The target is 5-formyltetrahydrofolate cyclo-ligase from Bacillota.

Target sequence: MITVQKEKLRKEILNIRNNMKKSEVEGLSEKIISRLVNMDIFKESKNVMIYLSFKNEVDTYKLLSHCKRLKKNVIVPFTVKEKKEIIPTLLKDQEKELVKSYYGYMEPSKEYLRPVNKEDIDIVIVPGVVFDERCCRIGFGGGYYDRFFSDVKDKVIKVGIAYEFQIVERVPVEEFDVPLDYVITEKRIIRKVSG

Starting antibody Fv, with heavy (HC) and light (LC) chains each numbered sequentially: VH: QVQLVQSGAEVKKPGASVKVSCKGSGYTINDYAVHWVRQAPGQRLEWIGEIFAGMYFEKYNQKFKGRVTLTVDISASTAYMELSSLRSEDTAVYYCARAEEEDGINIILNIWGQGTLVTVSS VL: DVVMTQSPLSLPVTPGEPASISCRSSQSVVASNFHNLLNWYLQKPGQSPQLLIYGASNRASGVPDRFSGSGSGTDFTLKISRVEAEDVGVYYCMQTLSDPTTFGQGTKVEIK

Backbone model:
Amino acid sequence: MITVQKEKLRKEILNIRNNMKKSEVEGLSEKIISRLVNMDIFKESKNVMIYLSFKNEVDTYKLLSHCKRLKKNVIVPFTVKEKKEIIPTLLKDQEKELVKSYYGYMEPSKEYLRPVNKEDIDIVIVPGVVFDERCCRIGFGGGYYDRFFSDVKDKVIKVGIAYEFQIVERVPVEEFDVPLDYVITEKRIIRKVSG
Amino acid sequence: QVQLVQSGAEVKKPGASVKVSCKGSGYTINDYAVHWVRQAPGQRLEWIGEIFAGMYFEKYNQKFKGRVTLTVDISASTAYMELSSLRSEDTAVYYCARAEEEDGINIILNIWGQGTLVTVSS
Amino acid sequence: DVVMTQSPLSLPVTPGEPASISCRSSQSVVASNFHNLLNWYLQKPGQSPQLLIYGASNRASGVPDRFSGSGSGTDFTLKISRVEAEDVGVYYCMQTLSDPTTFGQGTKVEIK
């Protein structure tokens, strides 16, 4: 039942996002990233984990470049499908070290994996399809980020970035779902309410 | 161990539809694309299309567009291929295959179902 | 569609002897990262296809060293250094660069 509810919401939101023009993605992503980089939690971070944006997701490549100019360590996800795990890996040279899959998403090539300890990551920029004002999230269905956070819940700042249309009234949640600390849109910063 | 188990053989009349199932076990169906390939008697392999549920991605050989629909039931770990408006030339063995990507953009089909014979005759 | 042309279509071989199969594409199958998106499959009698070679020259897991692939651009070759009885079947090349993905006609390898 919850899986069916989550899939319905994903389809509705992805339909809207898939129809965005490239200029909309660029303009809204710029606003979202500008809000993020001006937050104290970002300015004070040294080790930043950032997803590699795909299709009409909020564009993270300008954030990668920004982190490099500021001499922050950029950490990116490498997926191990057999274990349903994300390995956080240090990215030094995105031109040499990233490969584009058949489906168009980017990931670090196996030759350049530099795993880091999750506990050394200051902030994680988290992808998602649907979010709510409680900072609950629906991802793409694998539970990879929820599993990633399960052993570092309170030690790492978790920030979702999304377009405002991805914010819904209420995301259905399961026991293993891990809410984020912030969700940032082109219009606002949503903070998780403690307790 | 990873397996793909397909539904049994089907006999259909021209103009009908067929829905072939492909149940995956030993892996998470959302993490991999499923491709569909057919082989008519004595002929080469022919690619029909692919679906990657976890990426919300579908692609079809234009030869079959409008007649083929690929779906995945994630909760049942099962992919489906439905082919409509059947013709006698659609008589073939239909395979599902799980795809992987090797460094770069090369798609490999390294796990195959056992095949489903669909016979279209009047 | 990219046409894949295999030669020969039938290849009887004496056990222990080498075999060589050619695959030619009607246009280049080289991706922008310079990888050749050309794979080889074997379909043994009564079985589903199985992956042998990917990216023109890389052996899939569990494939014996007697299988090797070579070539680039439009011309590719699969070689079996010493054919064994278990190598009987139909060999297909496949390109994955251009939509739709296409296969060669197949080369039937059999023991004479």

All structures and binding effects described here are predicted, not measured.

The first variant combines HC T28M, H35I, G54V and I107K, and is predicted to weaken binding relative to the starting design, which remains the reference. In the reference, HC T28 hydrogen-bonds to target K84 and HC I107 rests against target Y102 and Y103, while the other two positions only graze the target. A charged lysine may suit those aromatic rings poorly, but the variant cannot be placed reliably, so the cause is uncertain.

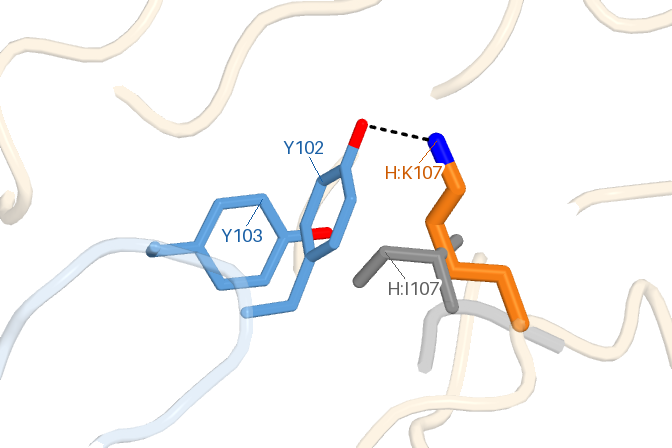
HC I107K beside target Y102 and Y103, with the old side chain in gray, the new one in orange and target residues in blue. Here and below, any dashes link polar atoms that lie close in one sampled model; a bond that most other predictions lack is treated as absent in the text.

HC F52N, M55L, F57E and I105A together give a predicted loss. In the reference, HC F52 and F57 of CDR-H2 lie against target Y103, HC M55 against target F54 and Y105, and HC I105 against target S101. Removing both rings around target Y103 may be costly, though the new contacts are too uncertain to confirm this.

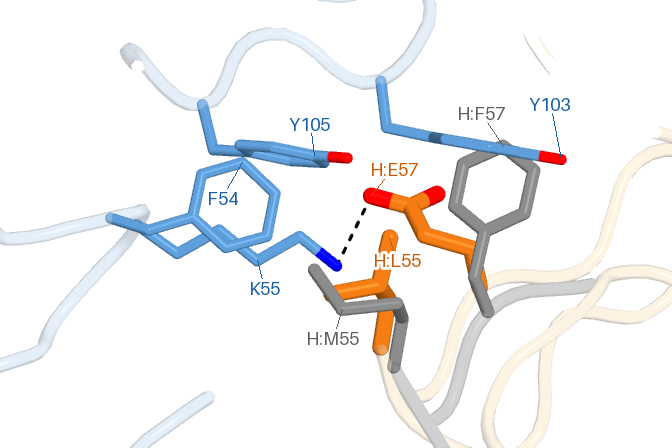
HC M55L and F57E with target F54, K55, Y103 and Y105.

With HC T28Y, N30S, Y32E and F57W, the modelled interface deteriorates. The original CDR-H1 residues each have a partner: HC T28 bonds to target K84, HC N30 bonds to the backbone of target F140, and HC Y32 leans on target K81. No dependable pose emerges, so disturbing these cannot be separated from enlarging the ring beside target Y103.

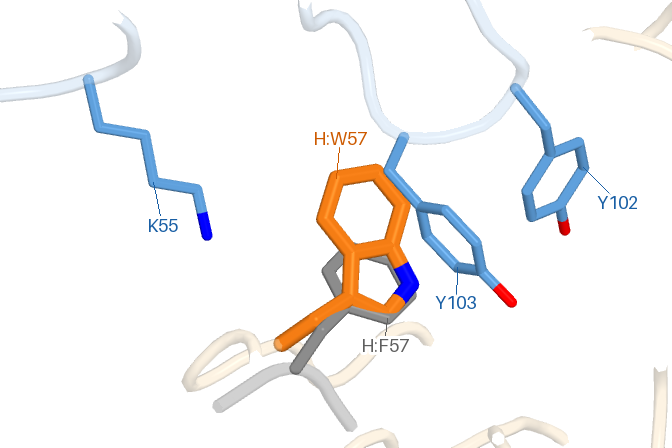
HC F57W with target K55, Y102 and Y103.

The variant carrying HC A33L, E101I, D103Y and I105W shows a large predicted loss. HC A33 and E101 originally both sit against target Y103, and the glutamate also hydrogen-bonds to target Y105. HC I105 meets target S101, while HC D103 has no steady partner. Added bulk may crowd this patch, but the variant's binding geometry is unresolved.

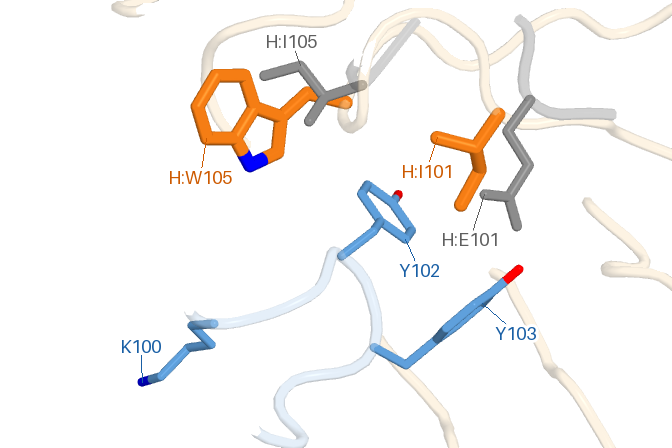
HC I105W and E101I with target K100, Y102 and Y103, the old binder overlaid on the new pose.

LC D99R, in CDR-L3, leaves predicted binding about the same. The aspartate only brushes target Y102, whereas the longer arginine lies against it and forms a hydrogen bond. Elsewhere, HC E101 gains a salt bridge to target K81 and HC E50 loses its hydrogen bond to target Y103. These changes may cancel, and the replacement is not kept.

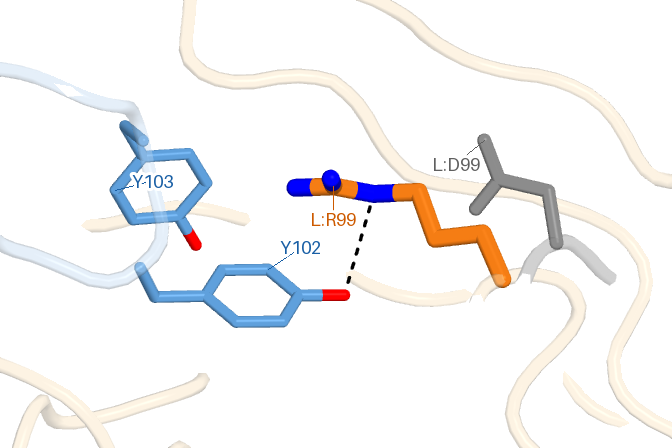
LC D99R with target Y102 and Y103.

HC D31Q in CDR-H1 makes no appreciable predicted difference, so the reference stands. The aspartate contacts target K81 and Y144, hydrogen-bonding to the former through its own backbone and also to the latter. Glutamine bonds to the backbone of target F140 instead, apparently an even exchange of polar contacts.

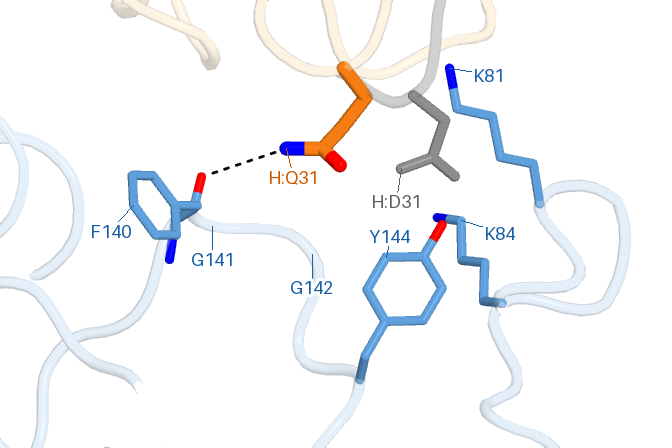
HC D31Q with target K81, K84, F140 and Y144.

HC Y56D in CDR-H2 is predicted to strengthen binding, and this variant becomes the reference. The tyrosine lies against target L14 and F140; the aspartate hydrogen-bonds to target N18 and, through its backbone, to target K55. A small polar residue seems to fit here better than a ring. HC E101 also loses its contact with target Y105 and its closeness to target E107, which may ease repulsion between the acids.

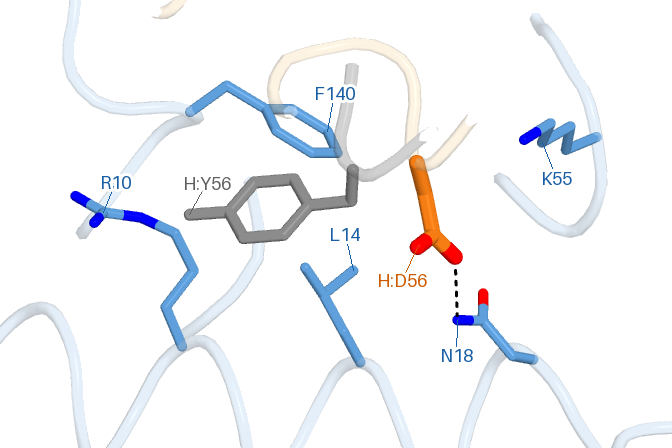
HC Y56D with target L14, N18, K55 and F140.

LC T101F brings a predicted gain and is carried forward. Threonine at this CDR-L3 position makes no lasting contact, but phenylalanine reaches target Y102. The likely benefit is extra aromatic packing around a tyrosine that the heavy chain already engages.

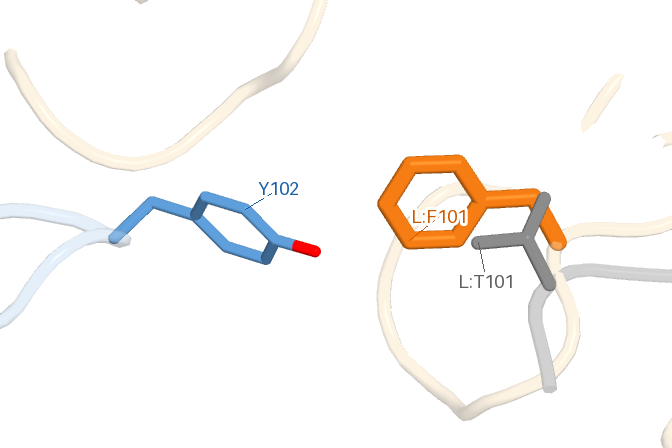
LC T101F with target Y102.

Combining HC E101I and D103R with LC D99E and F101L is predicted to weaken binding sharply. HC I101 contacts target Y102 and Y103 but cannot keep the glutamate's salt bridge to target K81, and LC L101 loses the ring's contact with target Y102. The other two positions are marginal before and after. Either lost interaction could contribute, and the reference is retained.

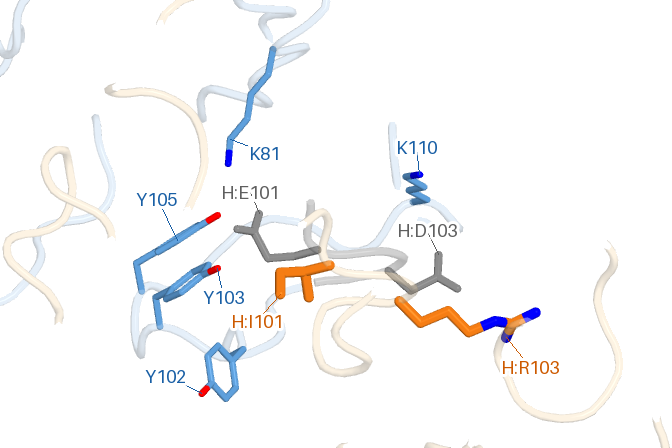
HC E101I and D103R with target K81, Y102, Y103 and K110.

With HC G104Y in CDR-H3, predicted binding is essentially unchanged. The tyrosine preserves glycine's backbone-to-backbone hydrogen bond with target Y102, settles against target V99, E107 and S109, and bonds to target E111 and the backbone of target K110. However, HC E101 loses its salt bridge to target K81 and comes near the like-charged target E107. That may offset the added contacts, and the reference does not change.

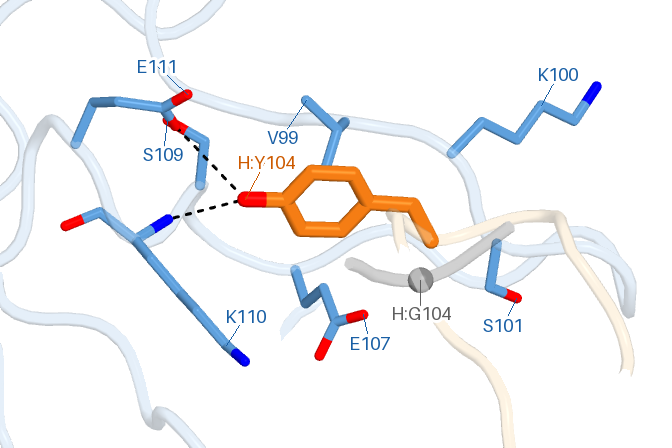
HC G104Y with target V99, E107, S109, K110 and E111.

HC A33V alone produces a large predicted loss. This CDR-H1 alanine sits against target Y103, and with valine the complex can no longer be modelled confidently. There is probably no room for a branched side chain, which also fits the earlier result for the variant containing HC A33L.

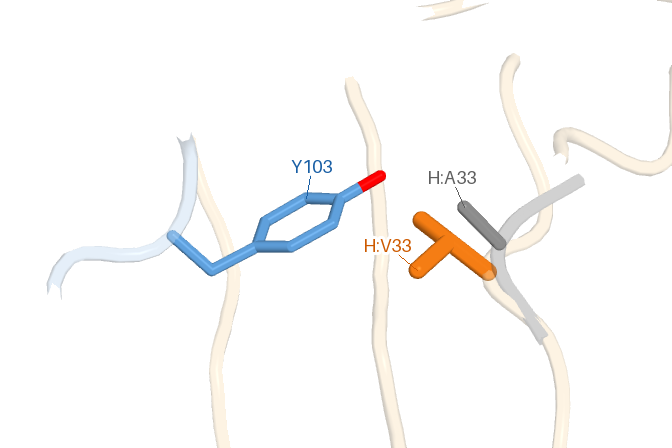
HC A33V with target Y103.

HC F52Q is predicted to be roughly neutral and is not adopted. Glutamine lies against target Y103 as phenylalanine does, and HC E101 gains a hydrogen bond to the same tyrosine. This CDR-H2 contact therefore seems not to require an aromatic ring.

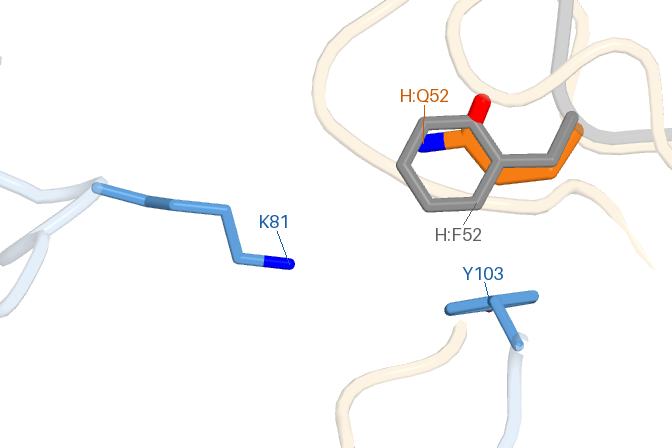
HC F52Q with target K81 and Y103.

When HC T28D is paired with HC M55L, the modelled interface improves, and both enter the reference. HC T28 by now only skims target K84 and G141, whereas aspartate forms a salt bridge with that lysine, as HC D31 now does too. Leucine keeps methionine's contacts with target F54, Y105 and K55 and adds target Y103, while HC A33 eases away from that ring. Both charge pairing and hydrophobic fit are plausible contributors, but neither replacement is tested alone.

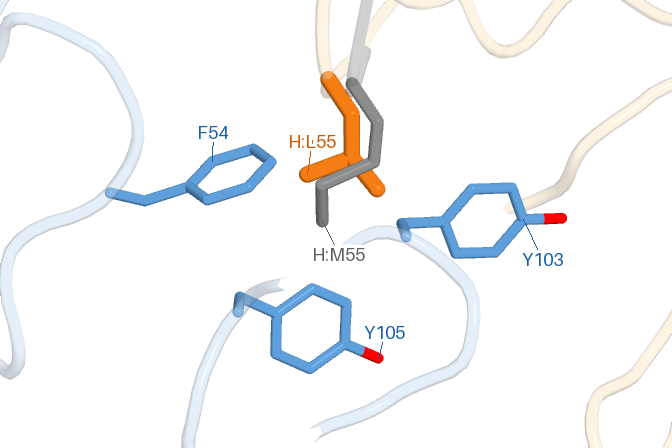
HC M55L with target F54, Y103 and Y105.

LC F34G in CDR-L1 has little predicted effect, leaving the reference as it is. Neither residue holds a contact with the target, which probably explains the tolerance. HC D28 settles against target K84 and HC A33 against target Y103, without evident benefit.

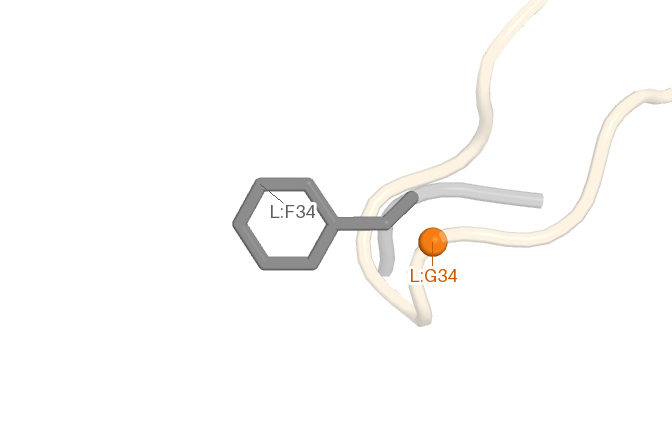
LC F34G, with no target residue near enough to be drawn.

With HC N30S and Y32T, the modelled interface deteriorates markedly. Serine loses the asparagine's hydrogen bond to the backbone of target F140 and merely grazes target G141 and G142. Threonine gives up the tyrosine's contact with target K81, and HC E101 approaches the acidic target E107. The shorter side chains seem unable to reach their partners, though their separate costs are unknown. Neither is kept.

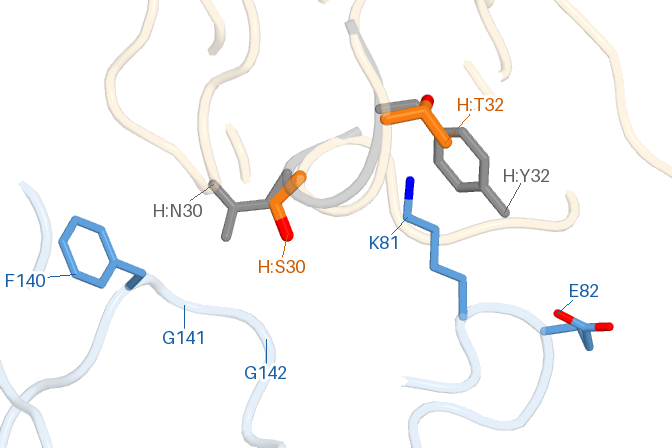
HC N30S and Y32T with target K81, F140, G141 and G142.

HC A33G and G104Y, together with LC F34G and L97H, yield a predicted gain and become part of the reference. HC G33, like the alanine, touches target Y103 only lightly, and neither LC position engages the target. HC Y104 again lies against target V99, E107 and S109 and bonds to the backbones of target Y102 and K110, but this time the salt bridge from HC E101 to target K81 survives. Since HC G104Y and LC F34G are each neutral alone, the gain may depend on the combination, on the other two replacements or on the updated reference.

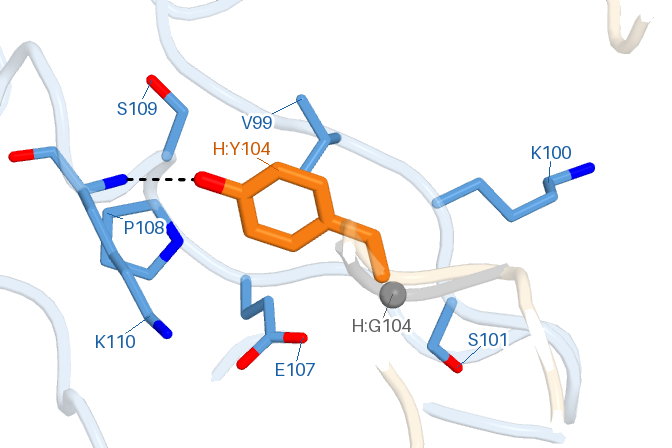
HC G104Y with target V99, E107, S109 and K110.

This variant is the best overall, with a large predicted gain over the start. It carries HC T28D, A33G, M55L, Y56D and G104Y, and LC F34G, L97H and T101F.

Final sequence: VH: QVQLVQSGAEVKKPGASVKVSCKGSGYDINDYGVHWVRQAPGQRLEWIGEIFAGLDFEKYNQKFKGRVTLTVDISASTAYMELSSLRSEDTAVYYCARAEEEDYINIILNIWGQGTLVTVSS VL: DVVMTQSPLSLPVTPGEPASISCRSSQSVVASNGHNLLNWYLQKPGQSPQLLIYGASNRASGVPDRFSGSGSGTDFTLKISRVEAEDVGVYYCMQTHSDPFTFGQGTKVEIK

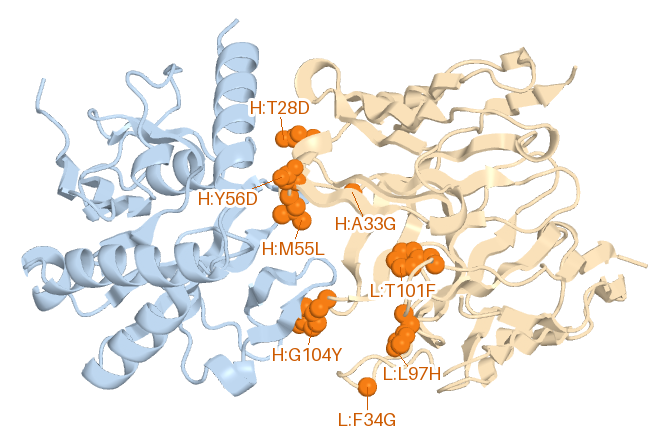
The whole final complex, with the target in pale blue, the binder in pale orange and side chains that differ from the start as orange spheres.

The predictions favor a binder that surrounds target Y102 and Y103. HC F52, L55, F57 and I107 and LC F101 provide packing, while HC E50, K59 and E101 provide hydrogen bonds. A ring at LC 101 helps on its own, whereas HC 52 also accepts glutamine. The hydrophobic residue at HC 55 extends the contact to target F54 and Y105, and tyrosine at HC 104 covers target V99, E107 and S109, although it features in a gain only in combination.

Around that core, the predictions favor acids at HC 28 and 31 facing target K84, glutamate at HC 101 facing target K81, and aspartate over tyrosine at HC 56 near target N18. They also favor keeping HC N30 for the backbone of target F140, HC Y32 against target K81, and alanine or glycine at HC 33. The clearest thing to avoid is a larger side chain at HC 33. Combined variants also argue, less directly, against shortening HC 30 and 32, putting charges at HC 57 or 107, and making HC 101 hydrophobic.